# Substitutions in a minibinder against the probable endopeptidase p60 of Blautia

The binder covered a largely hydrophobic stretch of β-strands on its target, the probable endopeptidase p60 from Blautia. Around this patch lay the target's N-terminal segment, its C-terminal arginine and tryptophan, and loops presenting proline, tyrosine and histidine. The binder was a 70-residue minibinder with four helices, of which the second and third supplied most of the starting interface.

Target sequence: MTAQGLYDICTPVSQSEAQPGDLIFFTGTYDAGVPVTHIGIYVGNGQMIHCGHPVQYTSINSPYWQSHFYGFGRW

Starting binder sequence: QEEAIVKFLKALGGIDEKLVRAAAKNMLENFEKLGLDPKKSMYIILMAMMEDLSPEEKEEALKKHEEAFQ

Predicted starting complex, target first:
């Protein structure tokens, strides 16, 4: 299943309601021909686990990740 | 089940124990509400996360999933 595919099946969650364990989705991180191009596992406190080369623990509040933010989803 | 998800998230680089455990608890609760198998569901999430990884990185991540859910 792709990142876009997971986004399509998740229940949308607002940024204010996002909780640890929700998925976070991004757009435009590469030319994929679909809106959702990257996914992470949100762990709360502005942090996610994602495959950012390497798999890593990263702030979602950096300018880069904020500029590519697409939404949160709860599976 | 919860501990397997915790182990997997730690192996993926989740360094804050409190946050990792909160994430694992919430994910497990959601999987159970939907009748989803946690091992398979975490595998699906991992597959979606690995789109940009090299073959070696994908193999390493898959080993971490297997070890967490053995």
């Amino acid at each position: 299943m792709t990142a876009q595919g997971l986004y399509d099946i998740c229940t949308p969650v607002s940024q204010s309601e996002a909780q640890p364990g929700d998925l976070i989705f991004f757009t435009g991180t590469y030319d994929a021909g679909v809106p959702v191009t990257h996914i992470g596992i949100y762990v709360g406190n502005g942090q996610m686990i994602h495959c950012g080369h390497p798999v890593q623990y990263t702030s979602i509040n950096s300018p880069y990740w904020q500029s590519h933010f697409y939404g949160f989803g709860r599976w | 089940q919860e501990e397997a998800i915790v182990k997997f998230l730690k192996a993926l680089g989740g360094i804050d124990e409190k946050l990792v455990r909160a994430a694992a608890k919430n994910m497990l609760e959601n999987f159970e509400k939907l009748g989803l198998d946690p091992k398979k569901s975490m595998y699906i999430i991992l597959m979606a996360m690995m789109e940009d990884l090299s073959p070696e990185e994908k193999e390493e991540a898959l080993k971490k999933h297997e070890e967490a859910f053995q």

All structures and binding effects described here were computed, and none was measured. Each candidate was made from, and compared with, the parent sequence, meaning the best design at that point. Substitutions were carried forward only when the candidate improved on it.

## 1. A23Q and L36V

The pair A23Q and L36V was predicted to weaken binding. In helix 2, binder Ala23 had rested against target Pro20 and Val43. Glutamine kept these contacts, reached Gly21 and hydrogen-bonded to the Tyr42 backbone. The shorter valine in the binder's loop, however, nearly lost touch with target Trp75, and binder Leu9 left target Ile49. Lost hydrophobic contact may have outweighed the new bond.

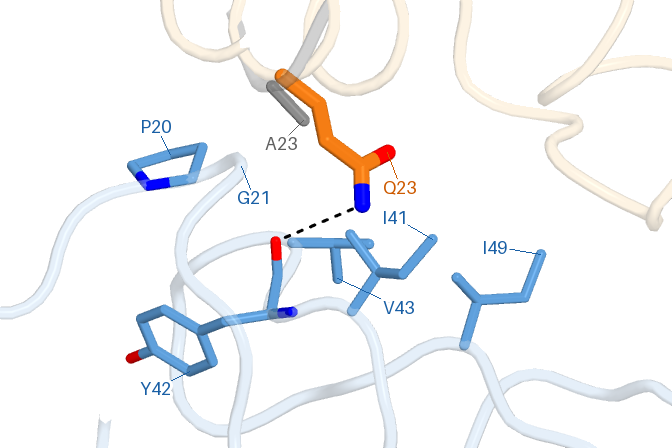
A23Q is shown with the old side chain in gray, the new one in orange and target residues, including Pro20, Gly21, Tyr42 and Val43, in blue. The close-ups each come from a single predicted structure, whose polar contacts are dashed; the text counts only contacts that most of the models share.

## 2. A48K and E57Q

The calculation disfavored A48K with E57Q. Binder Ala48 in helix 3 had fitted against target Leu6 and Ile39. Lysine gave up Ile39 and lay along the target's N-terminus, bonding to the Met1 backbone. In helix 4, Gln57 lacked the hydrogen bond that glutamate had made to target His53. Either loss could have contributed.

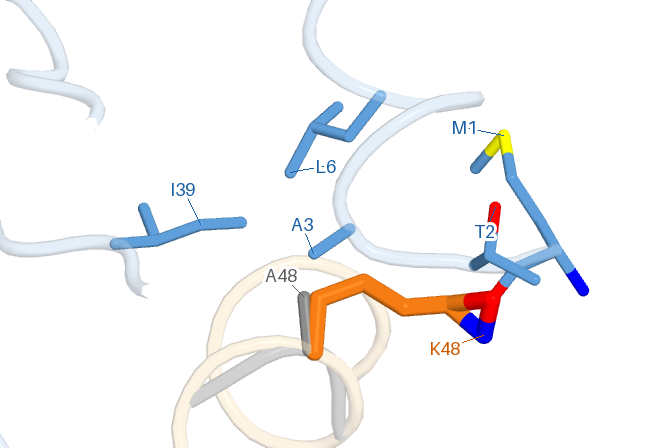
A48K is shown with target Met1, Thr2, Ala3, Leu6 and Ile39.

## 3. L19E

L19E was predicted to be tolerated, with no clear gain, and was not retained. Binder Leu19 in helix 2 had lain against target Val43, Gly44 and Asn45. Glutamate still touched Val43 and formed hydrogen bonds to Asn45 and Tyr57, which plausibly just offset the cost of drawing a charged group out of water.

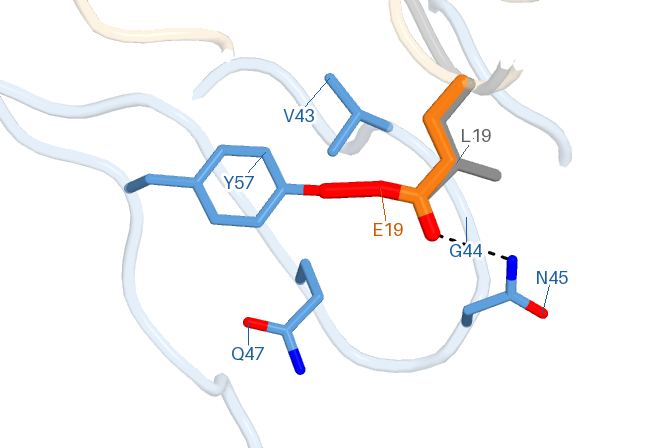
L19E appears beside target Val43, Gly44, Asn45, Gln47 and Tyr57.

## 4. M27L and M42Y

Together, M27L and M42Y were predicted to destabilize the complex. Binder Leu27 in helix 2 met target Gly21 and Ile41 as methionine had, while position 42 in helix 3 only grazed Ile41 with either side chain. Binder Asn30 lost its contact with target Arg74, but these small differences did not clearly explain the result.

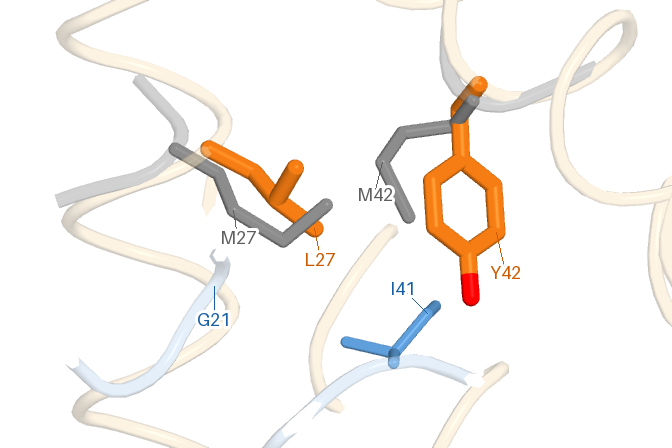
M27L and M42Y are drawn with target Gly21 and Ile41.

## 5. N30R and I44E

Combining N30R with I44E was predicted to be advantageous, and both entered the parent sequence. Binder Arg30 in helix 2 stayed against target Arg74 and added a hydrogen bond to the Trp75 backbone. In helix 3, Glu44 gave up isoleucine's contact with target Trp75 but bonded to the backbone of Met1. Binder Ala48 also gained a backbone hydrogen bond with target Met1, although binder Met49 left target Cys51. Polar anchoring of both target termini may explain the gain, which could not be assigned to either substitution alone.

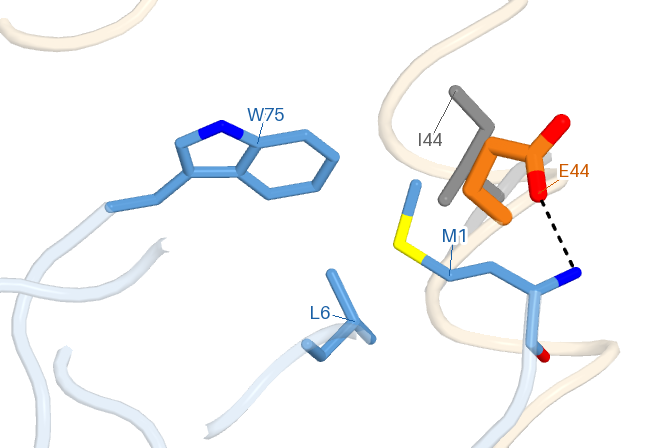
I44E is shown with target Met1, Leu6 and Trp75.

## 6. N26S

N26S left predicted binding about the same, so the parent sequence kept Asn26. From this helix 2 position, both asparagine and serine hydrogen-bonded to the backbone of target Pro20, suggesting that either small polar side chain could fill the role.

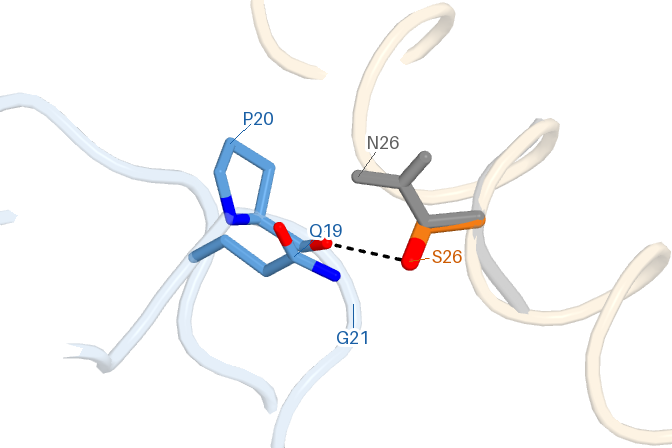
N26S appears beside target Gln19, Pro20 and Gly21.

## 7. A23H

A23H was predicted to be severely damaging. Histidine touched target Pro20 and Val43 just as alanine had, but binder Leu9 and Leu12 both lost target Ile49, and binder Leu19 lost target Asn45. Binder Arg30 also came close to the like charge of target Arg74. The ring was probably too bulky for this site and shifted the binder, a reading consistent with the similar losses seen with Gln23 in candidate 1.

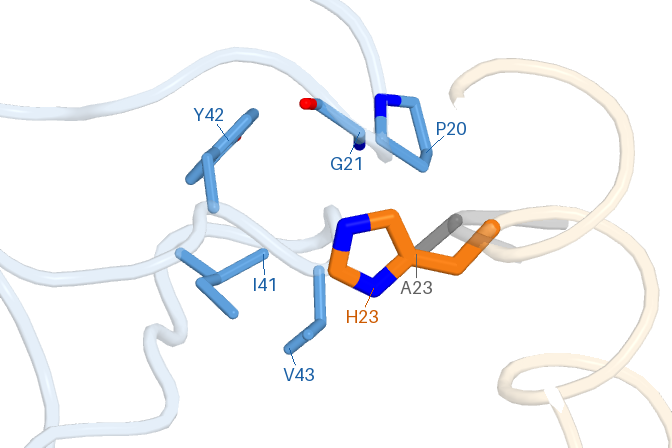
A23H is drawn with target Pro20, Gly21, Ile41, Tyr42 and Val43.

## 8. E44D

The calculation was indifferent to E44D, and Glu44 stayed. Aspartate, shorter by one methylene group, lost the hydrogen bond to the target's Met1 backbone and only brushed the surface, while binder Ala48 lost target Ile39. The bond from position 44 therefore appeared dispensable in this background.

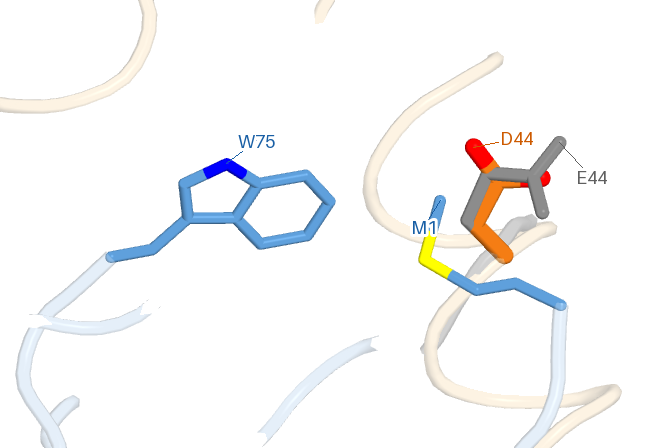
E44D is shown with target Met1 and Trp75.

## 9. L12M and D16H

L12M with D16H was predicted to weaken binding. Binder Leu12 in helix 1 had bridged target Ile49 and Val55, whereas methionine reached only Val55. In the following loop, His16 gained close contact and a hydrogen bond with target Tyr57, which aspartate had scarcely approached. Poorer coverage of Ile49 may have outweighed that gain, although the substitutions were not tested separately.

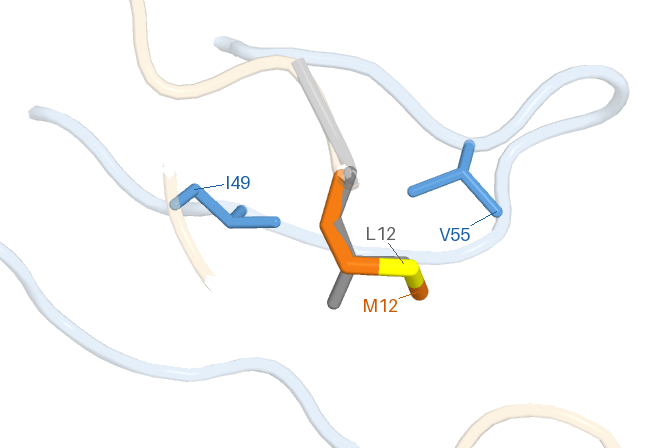
L12M appears beside target Ile49 and Val55.

## 10. L12A and M49K

The combination of L12A and M49K was predicted to destabilize the complex greatly. Binder Ala12 was too short to keep leucine's contacts with target Ile49 and Val55. In helix 3, Lys49 retained methionine's contacts with target Ile39 and His50 and added Cys51, but brought a charge onto mostly nonpolar strands. Binder Ile45 also lost target Leu23. Both reduced hydrophobic contact and partial burial of a charge were plausible causes.

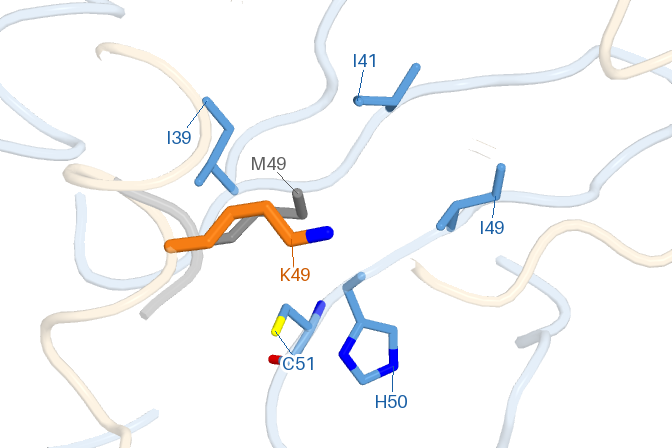
M49K is drawn with target Ile39, Ile41, Ile49, His50 and Cys51.

## 11. F31L

F31L was predicted to be neutral and was not carried forward. At this helix 2 position, leucine leaned against target Trp75 as phenylalanine had. A sizeable hydrophobic side chain seemed sufficient, with no need for an aromatic ring.

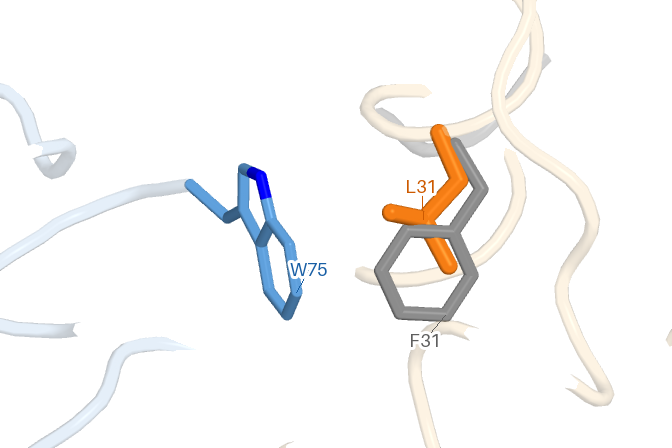
F31L is shown next to target Trp75.

## 12. G13F

With G13F, predicted binding hardly changed, and the parent sequence was kept. Binder Gly13 in helix 1 had made almost no contact, while phenylalanine spread over target Ile49, His50, Val55 and Gln56. At the same time, binder Leu12 lost target Ile49 and Val55, so the ring apparently replaced existing contacts more than it added to them.

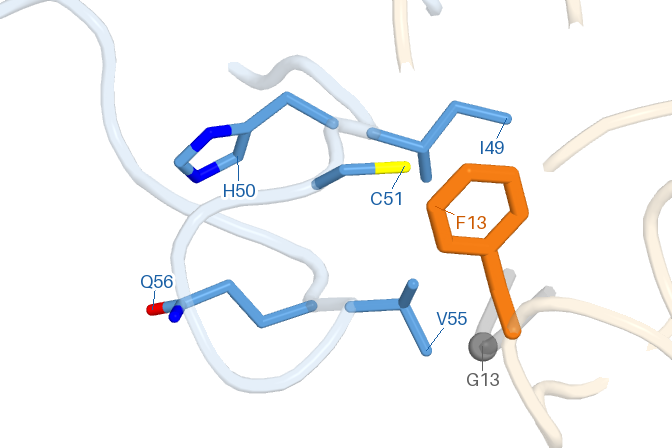
G13F appears with target Ile49, His50, Cys51, Val55 and Gln56.

## 13. L19E and D52N

L19E together with D52N was predicted to strengthen binding, and this candidate became the parent sequence. Binder Glu19 again hydrogen-bonded to target Asn45 and Tyr57. In the loop after helix 3, Asn52 added a hydrogen bond to target Tyr30, which aspartate had simply rested against. Binder Ile15 also regained contact with target Tyr57. The neutral result for L19E in candidate 3 hinted at a role for Asn52, but that test used an earlier parent sequence, and the two may have acted jointly.

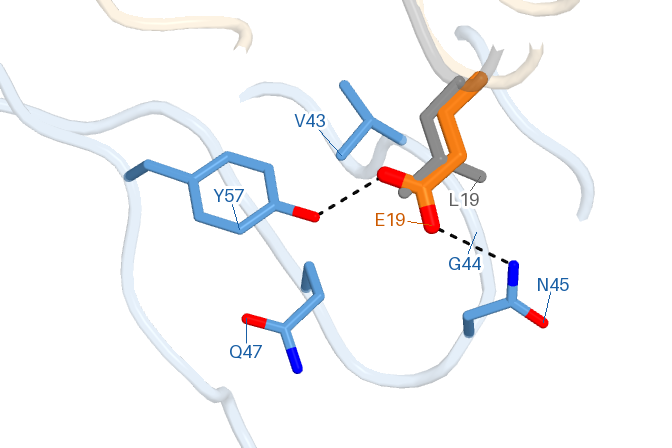
L19E is drawn with target Val43, Gly44, Asn45, Gln47 and Tyr57.

## 14. G13N and R30L

G13N with R30L was strongly disfavored by the calculation. Binder Asn13 gained contact with target Val55 and Gln56 and bonded to the Val55 backbone. Binder Leu30 kept arginine's contact with target Arg74 and also lay against Trp75. These added contacts did not explain the decline. Losing a positive charge near the target's C-terminus, or a backbone geometry suited to glycine, might have been responsible.

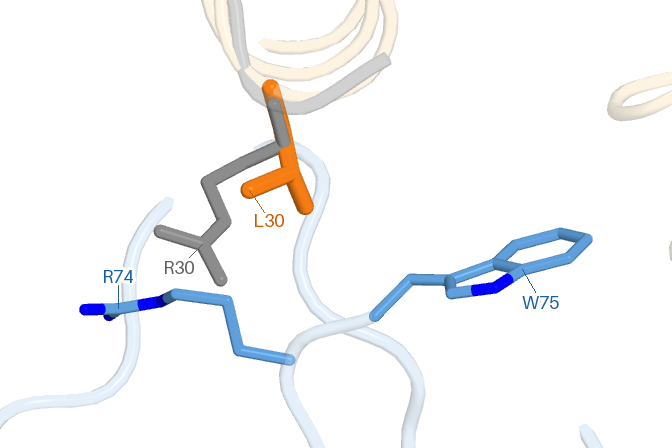
R30L is shown with target Arg74 and Trp75.

## 15. L9A and E51V

L9A and E51V were jointly predicted to weaken binding markedly. In helix 1, Ala9 kept little of leucine's contact with target Ile49. Binder Glu51, in the loop after helix 3, had touched target Thr2 and hydrogen-bonded to Tyr30 and the Ala3 backbone, whereas valine offered only nonpolar contact with Tyr30. Binder Ala48 also lost its bond to target Met1 and its contact with Leu6. The pair thus appeared to loosen both the hydrophobic patch and the hold on the target's N-terminus.

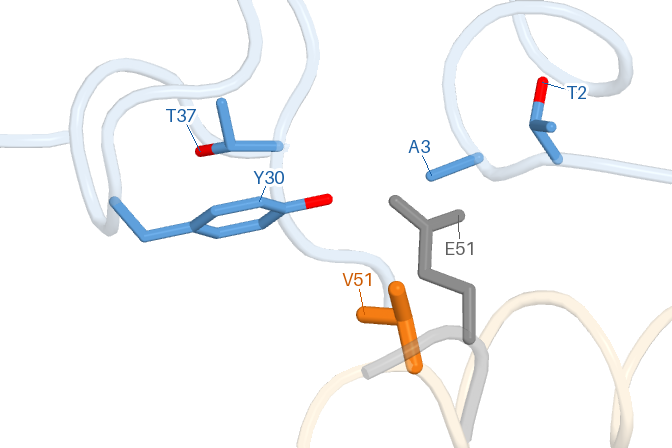
E51V appears beside target Thr2, Ala3, Tyr30 and Thr37.

## 16. I15E and N52D

Pairing I15E with the reversion N52D was predicted to be highly damaging. Glu15, in the binder's first loop, remained against target Tyr57 but placed a carboxylate where isoleucine had offered a nonpolar surface. Binder Asp52 lost the hydrogen bond to target Tyr30 and most contact with it. Negative charge may have been unwelcome at either site, and their shares could not be separated.

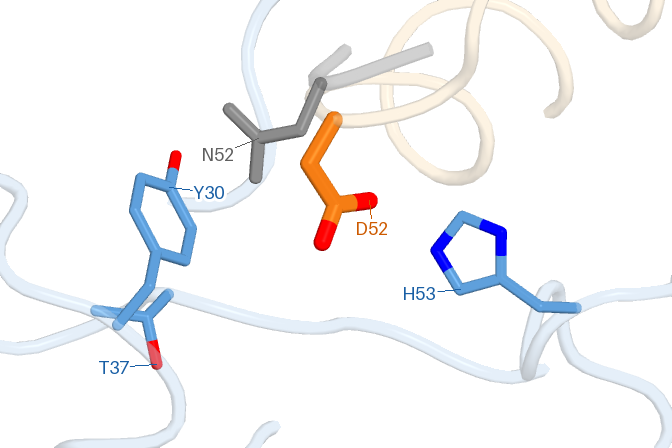
N52D is drawn with target Tyr30, Thr37 and His53.

## 17. E57N

E57N was predicted to be tolerated without benefit and was not adopted. In this parent sequence, Glu57 of helix 4 was already only in marginal contact with target His53, as was the asparagine that replaced it. There was probably little interaction left to lose.

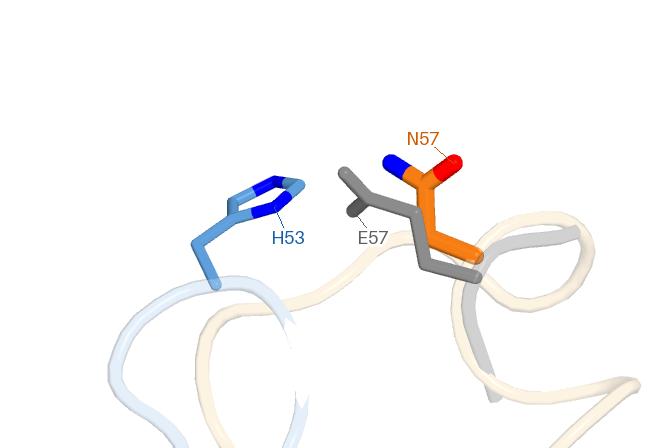
E57N is shown near target His53.

## 18. A22E

A22E was predicted to stabilize the complex and joined the parent sequence. In helix 2, glutamate rested on target Pro20 as alanine had, with no new hydrogen bond. Elsewhere, binder Met50 gained contact with target Val55, while binder Glu44 sat less closely against target Met1. The gain belonged to this single substitution, but its local contacts did not explain it; a small shift of the binder or longer-range electrostatics may have contributed.

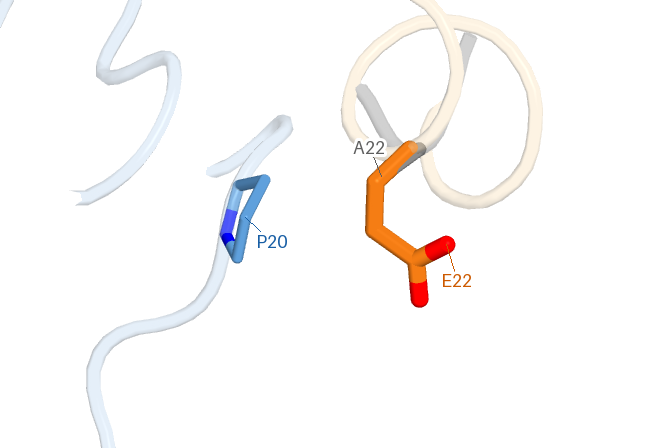
A22E appears next to target Pro20.

## 19. I15F and M27L

The calculation disfavored I15F combined with M27L. Binder Phe15 kept isoleucine's contact with target Tyr57 and extended to Val43 and Gln47, while binder Leu27 kept target Gly21 but lost Ile41. M27L had also featured in the disfavored candidate 4, suggesting that the longer, flexible methionine fitted better, although this substitution was never tested alone.

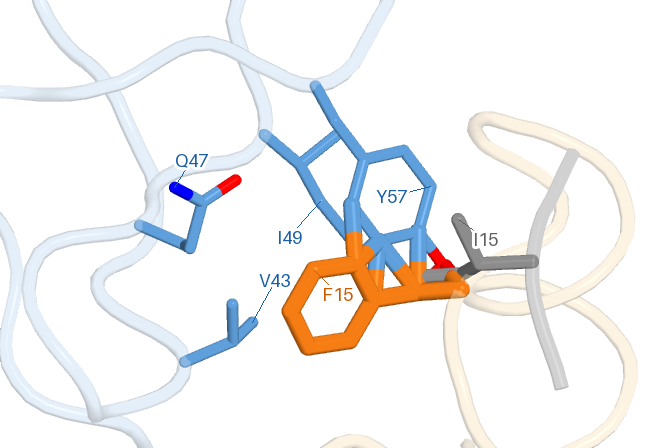
I15F is drawn with target Val43, Gln47, Ile49 and Tyr57.

## The best design and the target's preferences

Candidate 18 was the best design overall. It carried L19E, A22E, N30R, I44E and D52N, and was predicted to bind far better than the starting binder, with a confidently modelled interface.

Final binder sequence: QEEAIVKFLKALGGIDEKEVREAAKNMLERFEKLGLDPKKSMYEILMAMMENLSPEEKEEALKKHEEAFQ

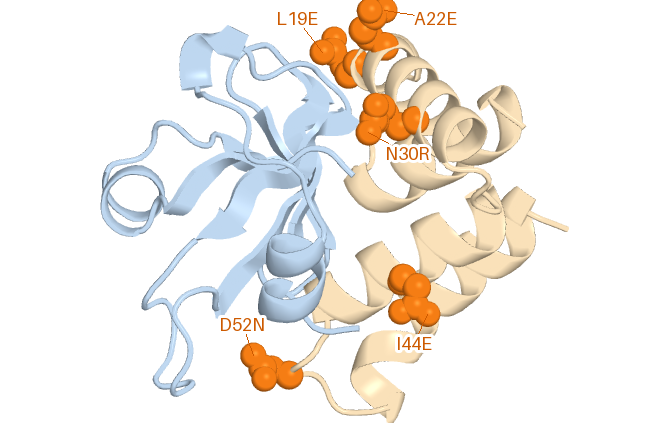
The final complex is shown with the target in pale blue, the binder in pale orange and the side chains that differ from the start as orange spheres.

The predictions favored keeping a hydrophobic center over the target's strands. Binder Leu9 and Leu12 covered target Ile49, while binder Met27, Ile45 and Met49 gathered around target Ile41. Binder Ile15 met target Tyr57, and binder Phe31, Leu34 and Leu36 surrounded target Trp75, with leucine serving about equally well at position 31. Alanine was preferred at binder position 23 and, less certainly, at 48.

Around that center, the favored designs carried polar side chains. Binder Arg30 and Glu44 bonded to the backbone at the target's termini, binder Glu51 and Asn52 to target Tyr30, and binder Glu19 to target Tyr57. Beside target Pro20, glutamate was favored at binder position 22, and asparagine or serine suited position 26. Binder positions 44 and 57 tolerated shorter polar residues.

The calculations argued most directly against bulk at binder position 23. On the weaker evidence of paired substitutions, they also disfavored shortening binder Leu9 or Leu12, placing charge at positions 15 or 49, exchanging Met27 for leucine, and making positions 30 or 51 nonpolar. Extra contacts alone were a poor guide: the predictions favored polar additions at the rim that left the hydrophobic center largely intact.